# A nanobody against a Methanobrevibacter cuticularis plasmid stabilization system protein

The starting design is a 122-residue nanobody that sits across helices and a strand of its target, a plasmid stabilization system protein from Methanobrevibacter cuticularis (possibly one domain of it). All structures and binding effects here are computed, and none has been measured.

Target sequence: MLINLKKDISFKIKVYPQVDKFLKRLSKKDPLNLKQVMGSIREIEKEPYKYGFIQGSVKARKKRKGDYRIIYMVDDSTNPPEILIFQAEHRKKVYKNIEDLL

Starting nanobody: QVQLQESGGGLVQAGGSLRLSCAASGNVFSIFAMGWYRQAPGKERELVAGISKYGVATYADSVKGRFTISRDNAKNTVYLQMNSLKPEDTAVYYCAVSLTLLIEYASDVAYWGQGTQVTVSS

Backbone model:
């Protein structure tokens, strides 16, 4: 029997305004890519510590899926713990400004 | 806190339709996903459908093609249109909201409604 591990901890998600606008834009104009990006963020919610840090950071992490990169941080000092999604865009320039946000 | 107010349940003949509504109030700014679970007597509570703030919907296999979930973000209200109802759809239907991006497991649910009975007669 395959054992599917359920997460017992539910994270609160927070998205930065730029990410909120991006997801809203995709919902109107590109629902297939919205579904892909949302699935990638859901994978982060299930395994928030799985993905590595961006270069030069001890807080900000990246996850790639296809042509999209998600830049995020985990704040587990709260209850429930929080996942902060800073950027979710196409292209390598996504994390140029992330250290200013931290 | 979030308060959930459900409506639209009732008795319907097989093949019929019902529309459930659930309005969220209170601290609604943290809500990302809304959805519906159901529980028949003697069974565990199961996901029926969920929908994210951005419109991505998920359905249980048993209801795909028959049920449609939608939400009105301005009213913080989620709807479940249930068509082609079968007796096995008989259950208490619970509104659910989550602080996660999607609802997949019951552990994702931060707040539950009180439930509304749906009874489908043969």
């Amino acid at each position: 029997m395959l054992i599917n591990l359920k997460k017992d901890i539910s994270f609160k998600i927070k998205v930065y305004p730029q990410v909120d606008k991006f997801l809203k834009r995709l919902s109107k104009k590109d629902p297939l890519n919205l579904k892909q990006v949302m699935g990638s963020i859901r994978e982060i919610e299930k395994e928030p510590y799985k993905y590595g840090f961006i270069q030069g950071s001890v807080k900000a992490r990246k996850k790639r899926k296809g042509d999209y990169r998600i830049i995020y941080m985990v704040d587990d000092s709260t209850n429930p713990p929080e996942i902060l999604i800073f950027q979710a865009e196409h292209r390598k320039k996504v994390y140029k400004n992330i250290e200013d946000l931290l | 806190q979030v308060q959930l107010q459900e409506s639209g349940g009732g008795l319907v003949q097989a093949g019929g339709s019902l529309r459930l509504s659930c309005a969220a109030s209170g601290n609604v700014f943290s809500i990302f996903a809304m959805g519906w679970y159901r529980q028949a007597p003697g069974k565990e509570r199961e996901l029926v459908a969920g929908i994210s703030k951005y419109g991505v919907a998920t359905y249980a296999d048993s209801v795909k093609g028959r049920f449609t979930i939608s939400r009105d973000n301005a009213k913080n209200t989620v709807y479940l249109q249930m068509n082609s109802l079968k007796p096995e759809d008989t259950a208490v239907y619970y509104c659910a909201v989550s602080l996660t991006l999607l609802i997949e497991y019951a552990s994702d649910v931060a707040y539950w409604g009180q439930g509304t009975q749906v009874t489908v007669s043969s």

Numbering is sequential along each chain, with no antibody scheme. In CDR1, Ser30 hydrogen-bonds to target Lys12, and Phe32 rests on target Ile13 and Val15. In CDR2, Lys53 and Tyr54 engage target Asp20, while Tyr54 and Val56 cover target Leu34 and Met38. In CDR3, Leu99 pairs with the target strand, Leu101 lies against target Ile13, Met38 and Ile41, and Glu104 and Asp108 form salt bridges to target Arg42.

Each trial mutates the nanobody's best design so far, called the template, and is compared with it.

## Trial 1: tryptophan in place of Glu104, histidine in place of Asp108

This CDR3 pair is predicted to bind more weakly. Both acids pair with target Arg42 in the template, and Glu104 also reaches target Lys46. The variant has no reliable placement, but losing negative charge opposite a basic patch is a plausible cause.

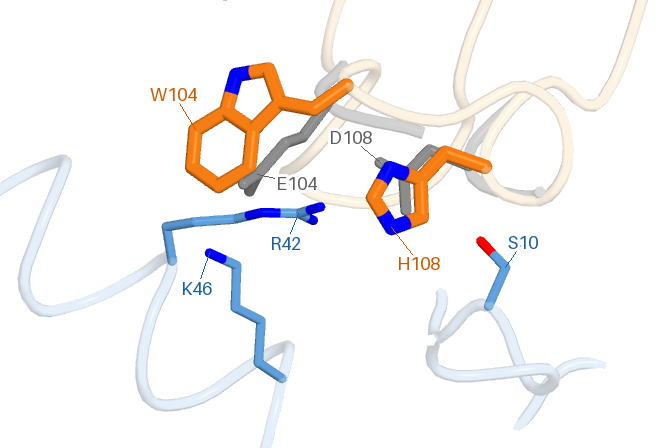
Trp104 and His108 overlaid on the template pose near target Ser10, Arg42 and Lys46, with old side chains gray, new ones orange and target residues blue. Each close-up shows one of several predicted models, with close polar atoms joined by dashes; a bond that most other predictions lack is treated as absent in the text.

## Trial 2: tyrosine in place of Leu99, arginine in place of Tyr105

Predicted binding is tighter, and both CDR3 mutations enter the template. Tyr99 keeps the leucine's contact with target Lys12 and its backbone hydrogen bond to target Ile13. Tyr105 only grazes target Arg42 and Lys46, and Arg105 finds no lasting partner here. These contacts leave the gain unexplained.

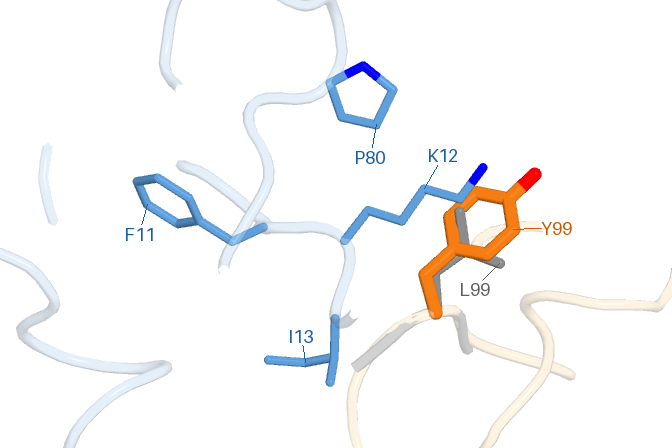
Tyrosine in place of Leu99, with target Phe11, Lys12 and Ile13.

## Trial 3: asparagine in place of both Lys53 and Tyr54, tryptophan in place of Glu104

The variant is predicted to bind far more weakly, and its position is uncertain. In the template, Lys53 forms a salt bridge with target Asp20, while Tyr54 hydrogen-bonds to that acid and covers target Leu23, Lys24, Leu34 and Met38. Asparagine offers neither charge nor a broad nonpolar face, and Glu104's charge goes too.

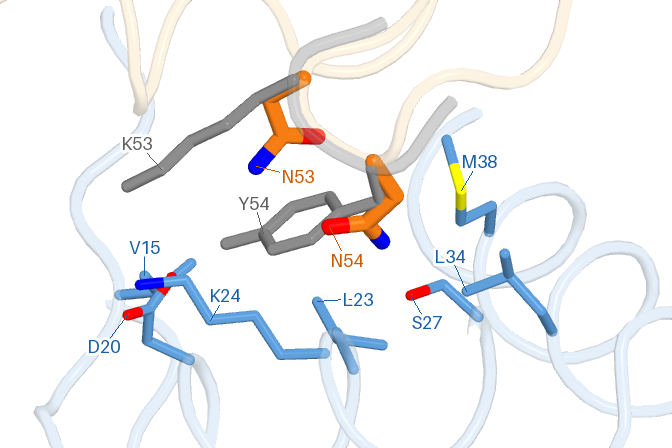
Asn53 and Asn54 overlaid on the template pose near target Asp20, Leu23, Lys24 and Leu34.

## Trial 4: arginine in place of Tyr54, methionine in place of Leu102, threonine in place of Asp108

Much weaker binding is predicted, with no dependable model of the complex. Arginine probably suits Tyr54's largely nonpolar site poorly, especially beside target Lys24. Leu102's contact with target Met38 and Arg42 is also at stake, whereas Asp108 only brushes target Ser10 in this template.

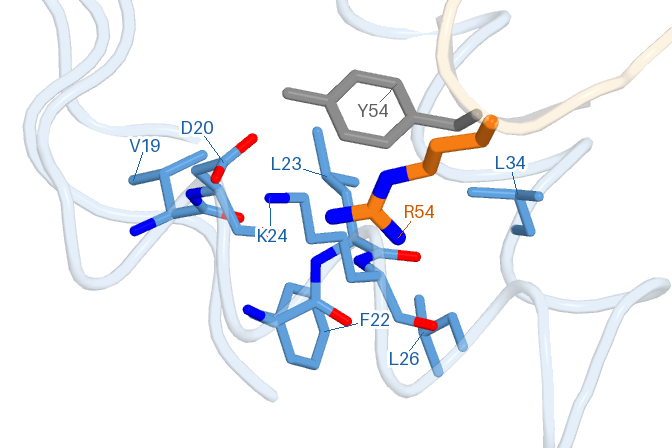
Arg54 overlaid on the template pose near target Asp20, Leu23, Lys24 and Leu34.

## Trial 5: asparagine in place of Ser30, tyrosine in place of Phe32, glutamate in place of Tyr54

This combination is predicted to bind far more weakly and has no trustworthy pose. Glutamate would bring a like charge toward target Asp20. The CDR1 mutations may also disturb Ser30's hydrogen bond to target Lys12 and Phe32's fit on target Ile13 and Val15.

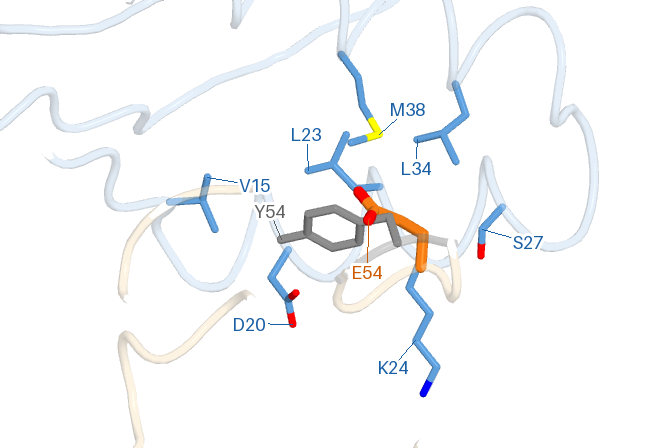
Glutamate in place of Tyr54, with target Asp20, Leu23, Lys24 and Leu34.

## Trial 6: glycine in place of Ser30, aspartate in place of Lys53, glutamine in place of Leu101

The prediction is much weaker binding, without a settled placement. Glycine lacks the hydroxyl Ser30 offers target Lys12, aspartate reverses the charge facing target Asp20, and glutamine puts a polar group where Leu101 meets target Met38 and Ile41. Any of these could contribute.

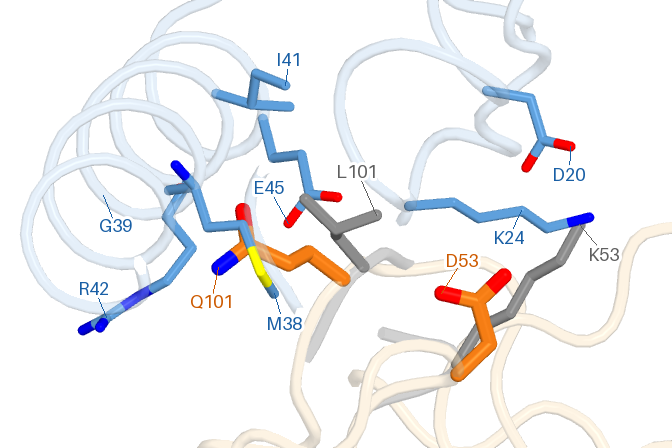
Gln101 and Asp53 overlaid on the template pose near target Asp20, Met38 and Ile41.

## Trial 7: leucine in place of both Phe32 and Thr100, tyrosine in place of Asp108

Together these are predicted to bind far more weakly. Phe32 lies on target Ile13 and Val15, Thr100 against target Glu45, and Asp108 just within reach of target Ser10. Larger CDR3 side chains might crowd the interface, but the model is too uncertain to tell.

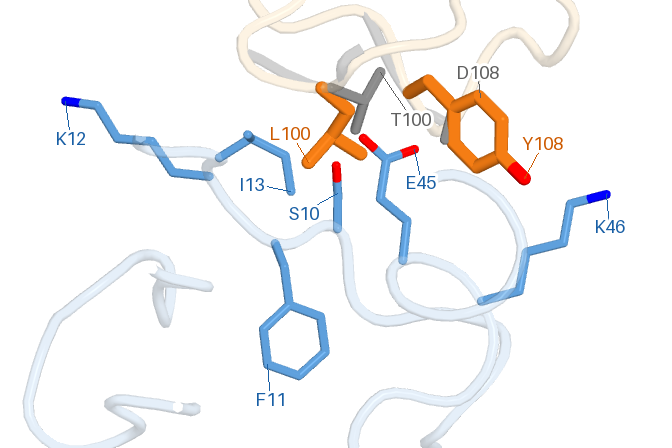
Leu100 and Tyr108 overlaid on the template pose near target Ser10, Ile13 and Glu45.

## Trial 8: methionine in place of Leu102, glutamine in place of Glu104

The pair is predicted to bind more weakly. Met102 loses the leucine's hold on target Met38 and Arg42. Gln104 hydrogen-bonds to Arg42 but, being neutral, gives up the salt bridges to it and target Lys46. A new hydrogen bond from Arg105 to the backbone of target Ile9 apparently fails to compensate.

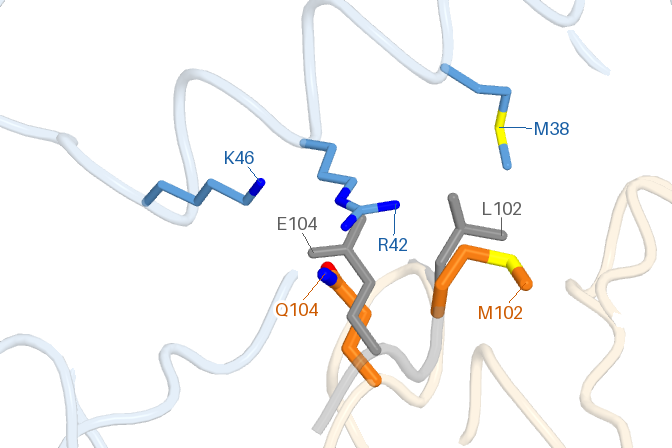
Gln104 and Met102, with target Met38, Arg42 and Lys46.

## Trial 9: serine in place of Phe29, alanine in place of Thr100, aspartate in place of Leu102

This variant is predicted to bind more tightly and becomes the template. Asp102 trades nonpolar contact for a salt bridge with target Arg42, a plausible gain despite nearby target Glu45. Ala100 touches Glu45 more lightly than threonine does, and CDR1 position 29 has no steady contact either way. Phe32 also shifts from target Val15 toward Met38. No mutation can be credited alone.

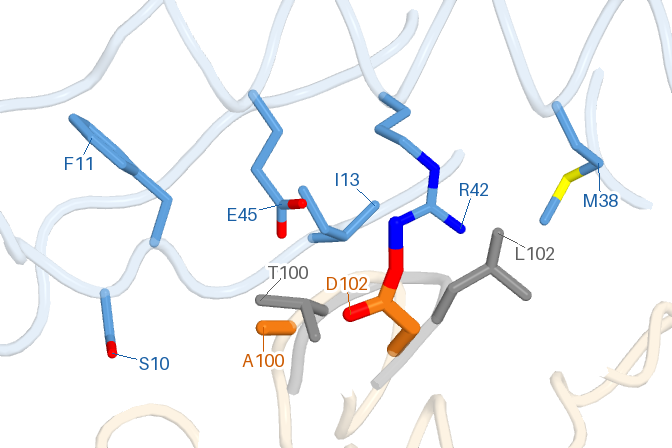
Ala100 and Asp102, with target Ile13, Met38, Arg42 and Glu45.

## Trial 10: phenylalanine in place of Leu101, proline in place of Ile103, asparagine in place of Asp108

Far weaker binding is predicted for this CDR3 trio. Phe101 keeps target Met38 and Arg42 but loses target Ile41. Asn108 preserves the hydrogen bond that Asp108 now makes to target Ser10. Pro103 skims Arg42, where isoleucine has no regular contact.

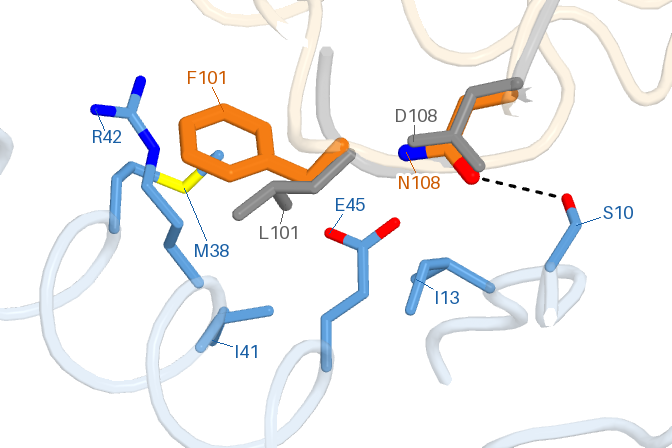
Phe101 and Asn108, with target Ser10, Met38, Ile41 and Arg42.

## Trial 11: phenylalanine in place of Leu101, asparagine in place of Asp108

The variant is predicted to bind more weakly. Phe101 again misses target Ile41, while Asn108 holds target Ser10. Asp102 exchanges its salt bridge to target Arg42 for a backbone hydrogen bond with target Glu45, and Arg105 releases target Ile9. The loss is smaller than in trial 10, suggesting that Pro103 adds a cost, perhaps by constraining the loop.

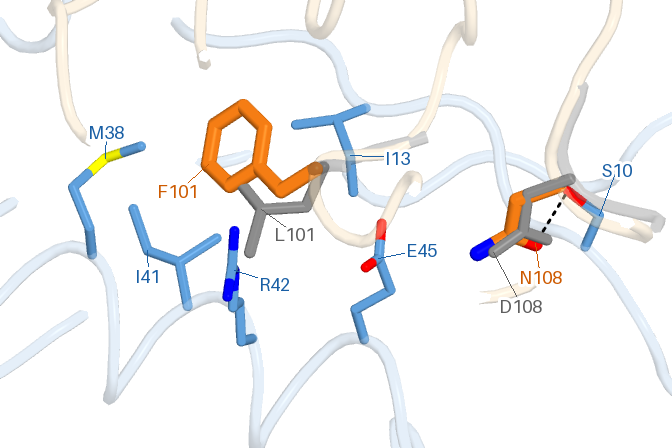
Phe101 and Asn108, with target Ser10, Ile41, Arg42 and Glu45.

## Trial 12: glycine in place of Ser98, proline in place of Ile103, asparagine in place of Asp108

Predicted binding is much weaker, and no reliable pose emerges. Of these residues, only Asp108 has a steady partner in the template, target Ser10. Flexible glycine and rigid proline may therefore act by reshaping CDR3.

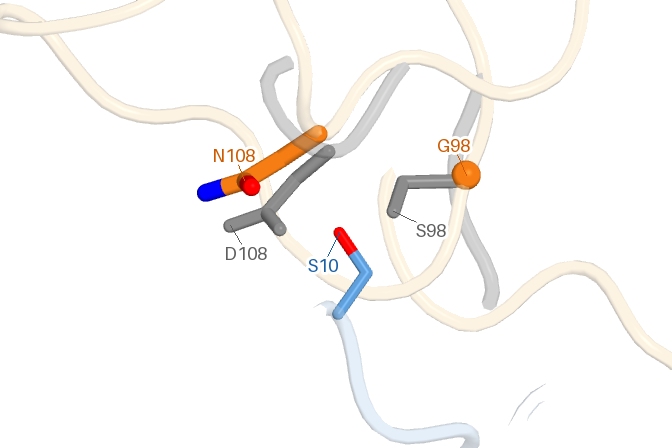
Asn108 and Gly98 overlaid on the template pose, with target Ser10.

## Trial 13: phenylalanine in place of Ala33, aspartate in place of Ser52, asparagine in place of Asp108

This set is predicted to bind more weakly. CDR1 position 33 still makes no lasting contact, CDR2 position 52 still grazes target Met38, and Asn108 keeps target Ser10. The cost may be indirect, since Asp102 again swaps its salt bridge to target Arg42 for a backbone hydrogen bond with target Glu45.

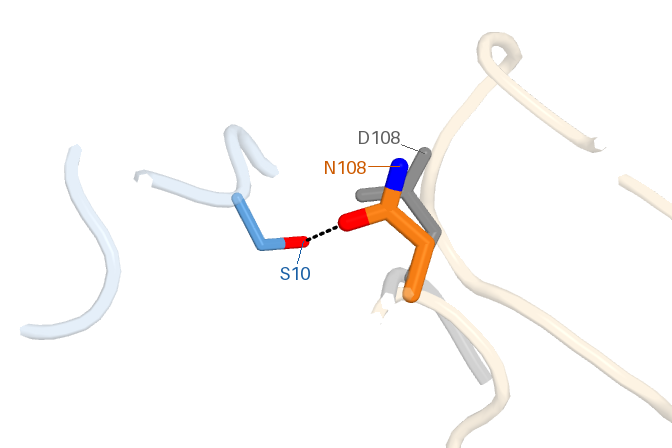
Asparagine in place of Asp108, with target Ser10.

## Trial 14: leucine in place of Phe32, phenylalanine in place of Leu101, asparagine in place of Asp108

Tighter binding is predicted, and all three mutations join the template. Leu32 touches target Ile13 and Val15, leaving the Met38 contact that Phe32 makes. Phe101 now spans target Ile13, Val15, Met38 and Ile41, and Asn108 retains target Ser10, although Ser30 loses its hydrogen bond to target Lys12.

Only Leu32 separates this variant from trial 11, so it makes the difference in this background. The smaller side chain probably lets the Phe101 ring settle onto the nonpolar patch. Trial 7 also has Leu32, but with Leu101 and other mutations.

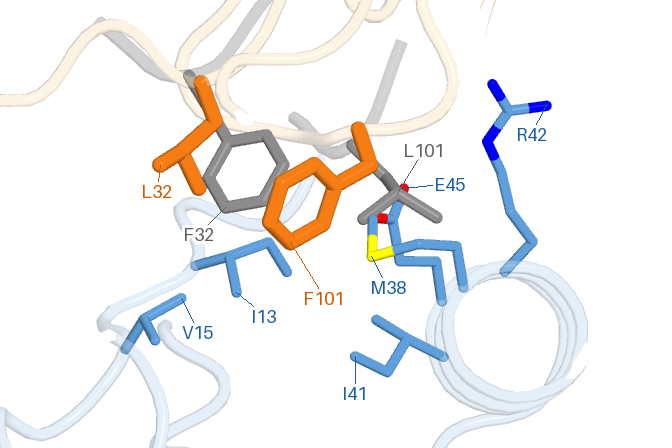
Phe101 and Leu32, with target Ile13, Val15, Met38 and Ile41.

## Trial 15: serine in place of Tyr54, tryptophan in place of Phe101, proline in place of Asn108

The variant is predicted to bind far more weakly and cannot be placed with confidence. Serine is too short to reproduce Tyr54's coverage of target Leu23, Leu34 and Met38. Tryptophan may overfill Phe101's site, and proline has no polar side chain for target Ser10.

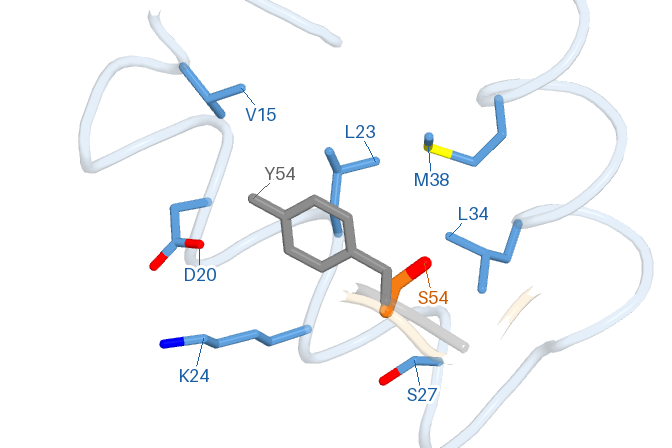
Ser54 overlaid on the template pose near target Asp20, Leu23, Leu34 and Met38.

## Trial 16: tyrosine in place of Ser52, phenylalanine in place of Tyr99, glutamine in place of Arg105

Much weaker binding is the prediction. Phe99 preserves the contacts with target Lys12 and Ile13. Tyr52 reaches target Met38 and Arg42, but Tyr54 and Val56 lose Met38, suggesting that the new ring displaces them. Gln105 forfeits both the salt bridge Arg105 now makes with target Asp8 and its hydrogen bond to the backbone of target Ile9.

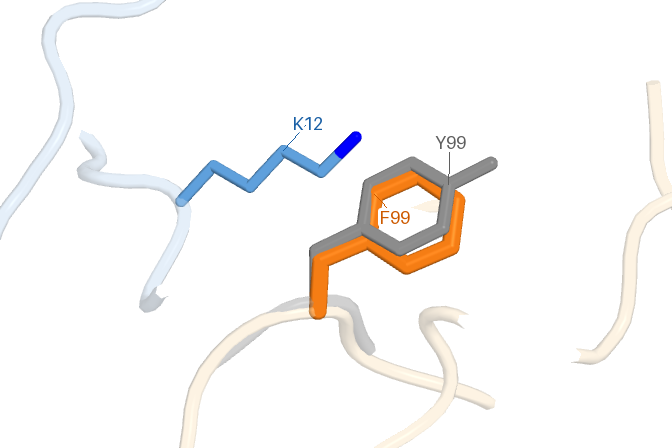
Phenylalanine in place of Tyr99, with target Lys12.

## The resulting design and what the target favors

The best design is that of trial 14, carrying Ser29, Leu32, Tyr99, Ala100, Phe101, Asp102, Arg105 and Asn108. It has a confidently modeled interface and is predicted to bind far more tightly than the start.

Final nanobody: QVQLQESGGGLVQAGGSLRLSCAASGNVSSILAMGWYRQAPGKERELVAGISKYGVATYADSVKGRFTISRDNAKNTVYLQMNSLKPEDTAVYYCAVSYAFDIERASNVAYWGQGTQVTVSS

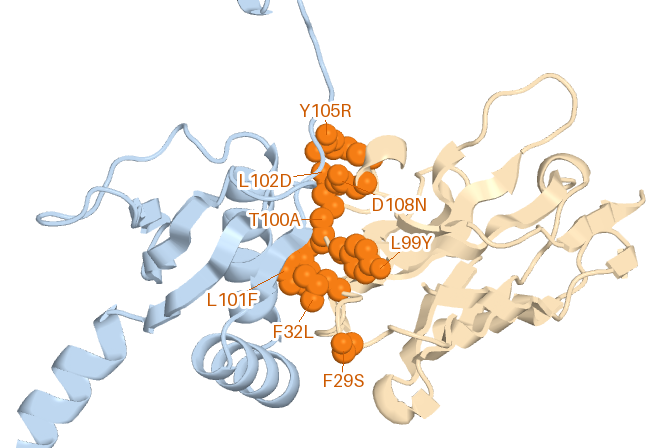
The whole final complex, with the target pale blue, the nanobody pale orange and side chains that differ from the start as orange spheres.

The predictions favor filling the nonpolar patch of target Ile13, Val15, Met38 and Ile41 with side chains that fit together, here the nanobody's Phe101 and Leu32. They also favor keeping Tyr54, whose ring covers the helical surface and whose hydroxyl suits target Asp20, flanked by Lys53 and Val56. Every variant lacking Tyr54 is predicted to bind far more weakly, though each carries other mutations.

Around this core, the models favor acids at nanobody positions 102 and 104 facing target Arg42, arginine at 105 facing target Asp8, a hydrogen-bonding side chain at 108 for target Ser10, and backbone pairing between position 99 and target Ile13. They argue against proline at 103 and, less cleanly, against neutralizing Glu104, adding bulk at 52 or introducing polar groups into the nonpolar contacts.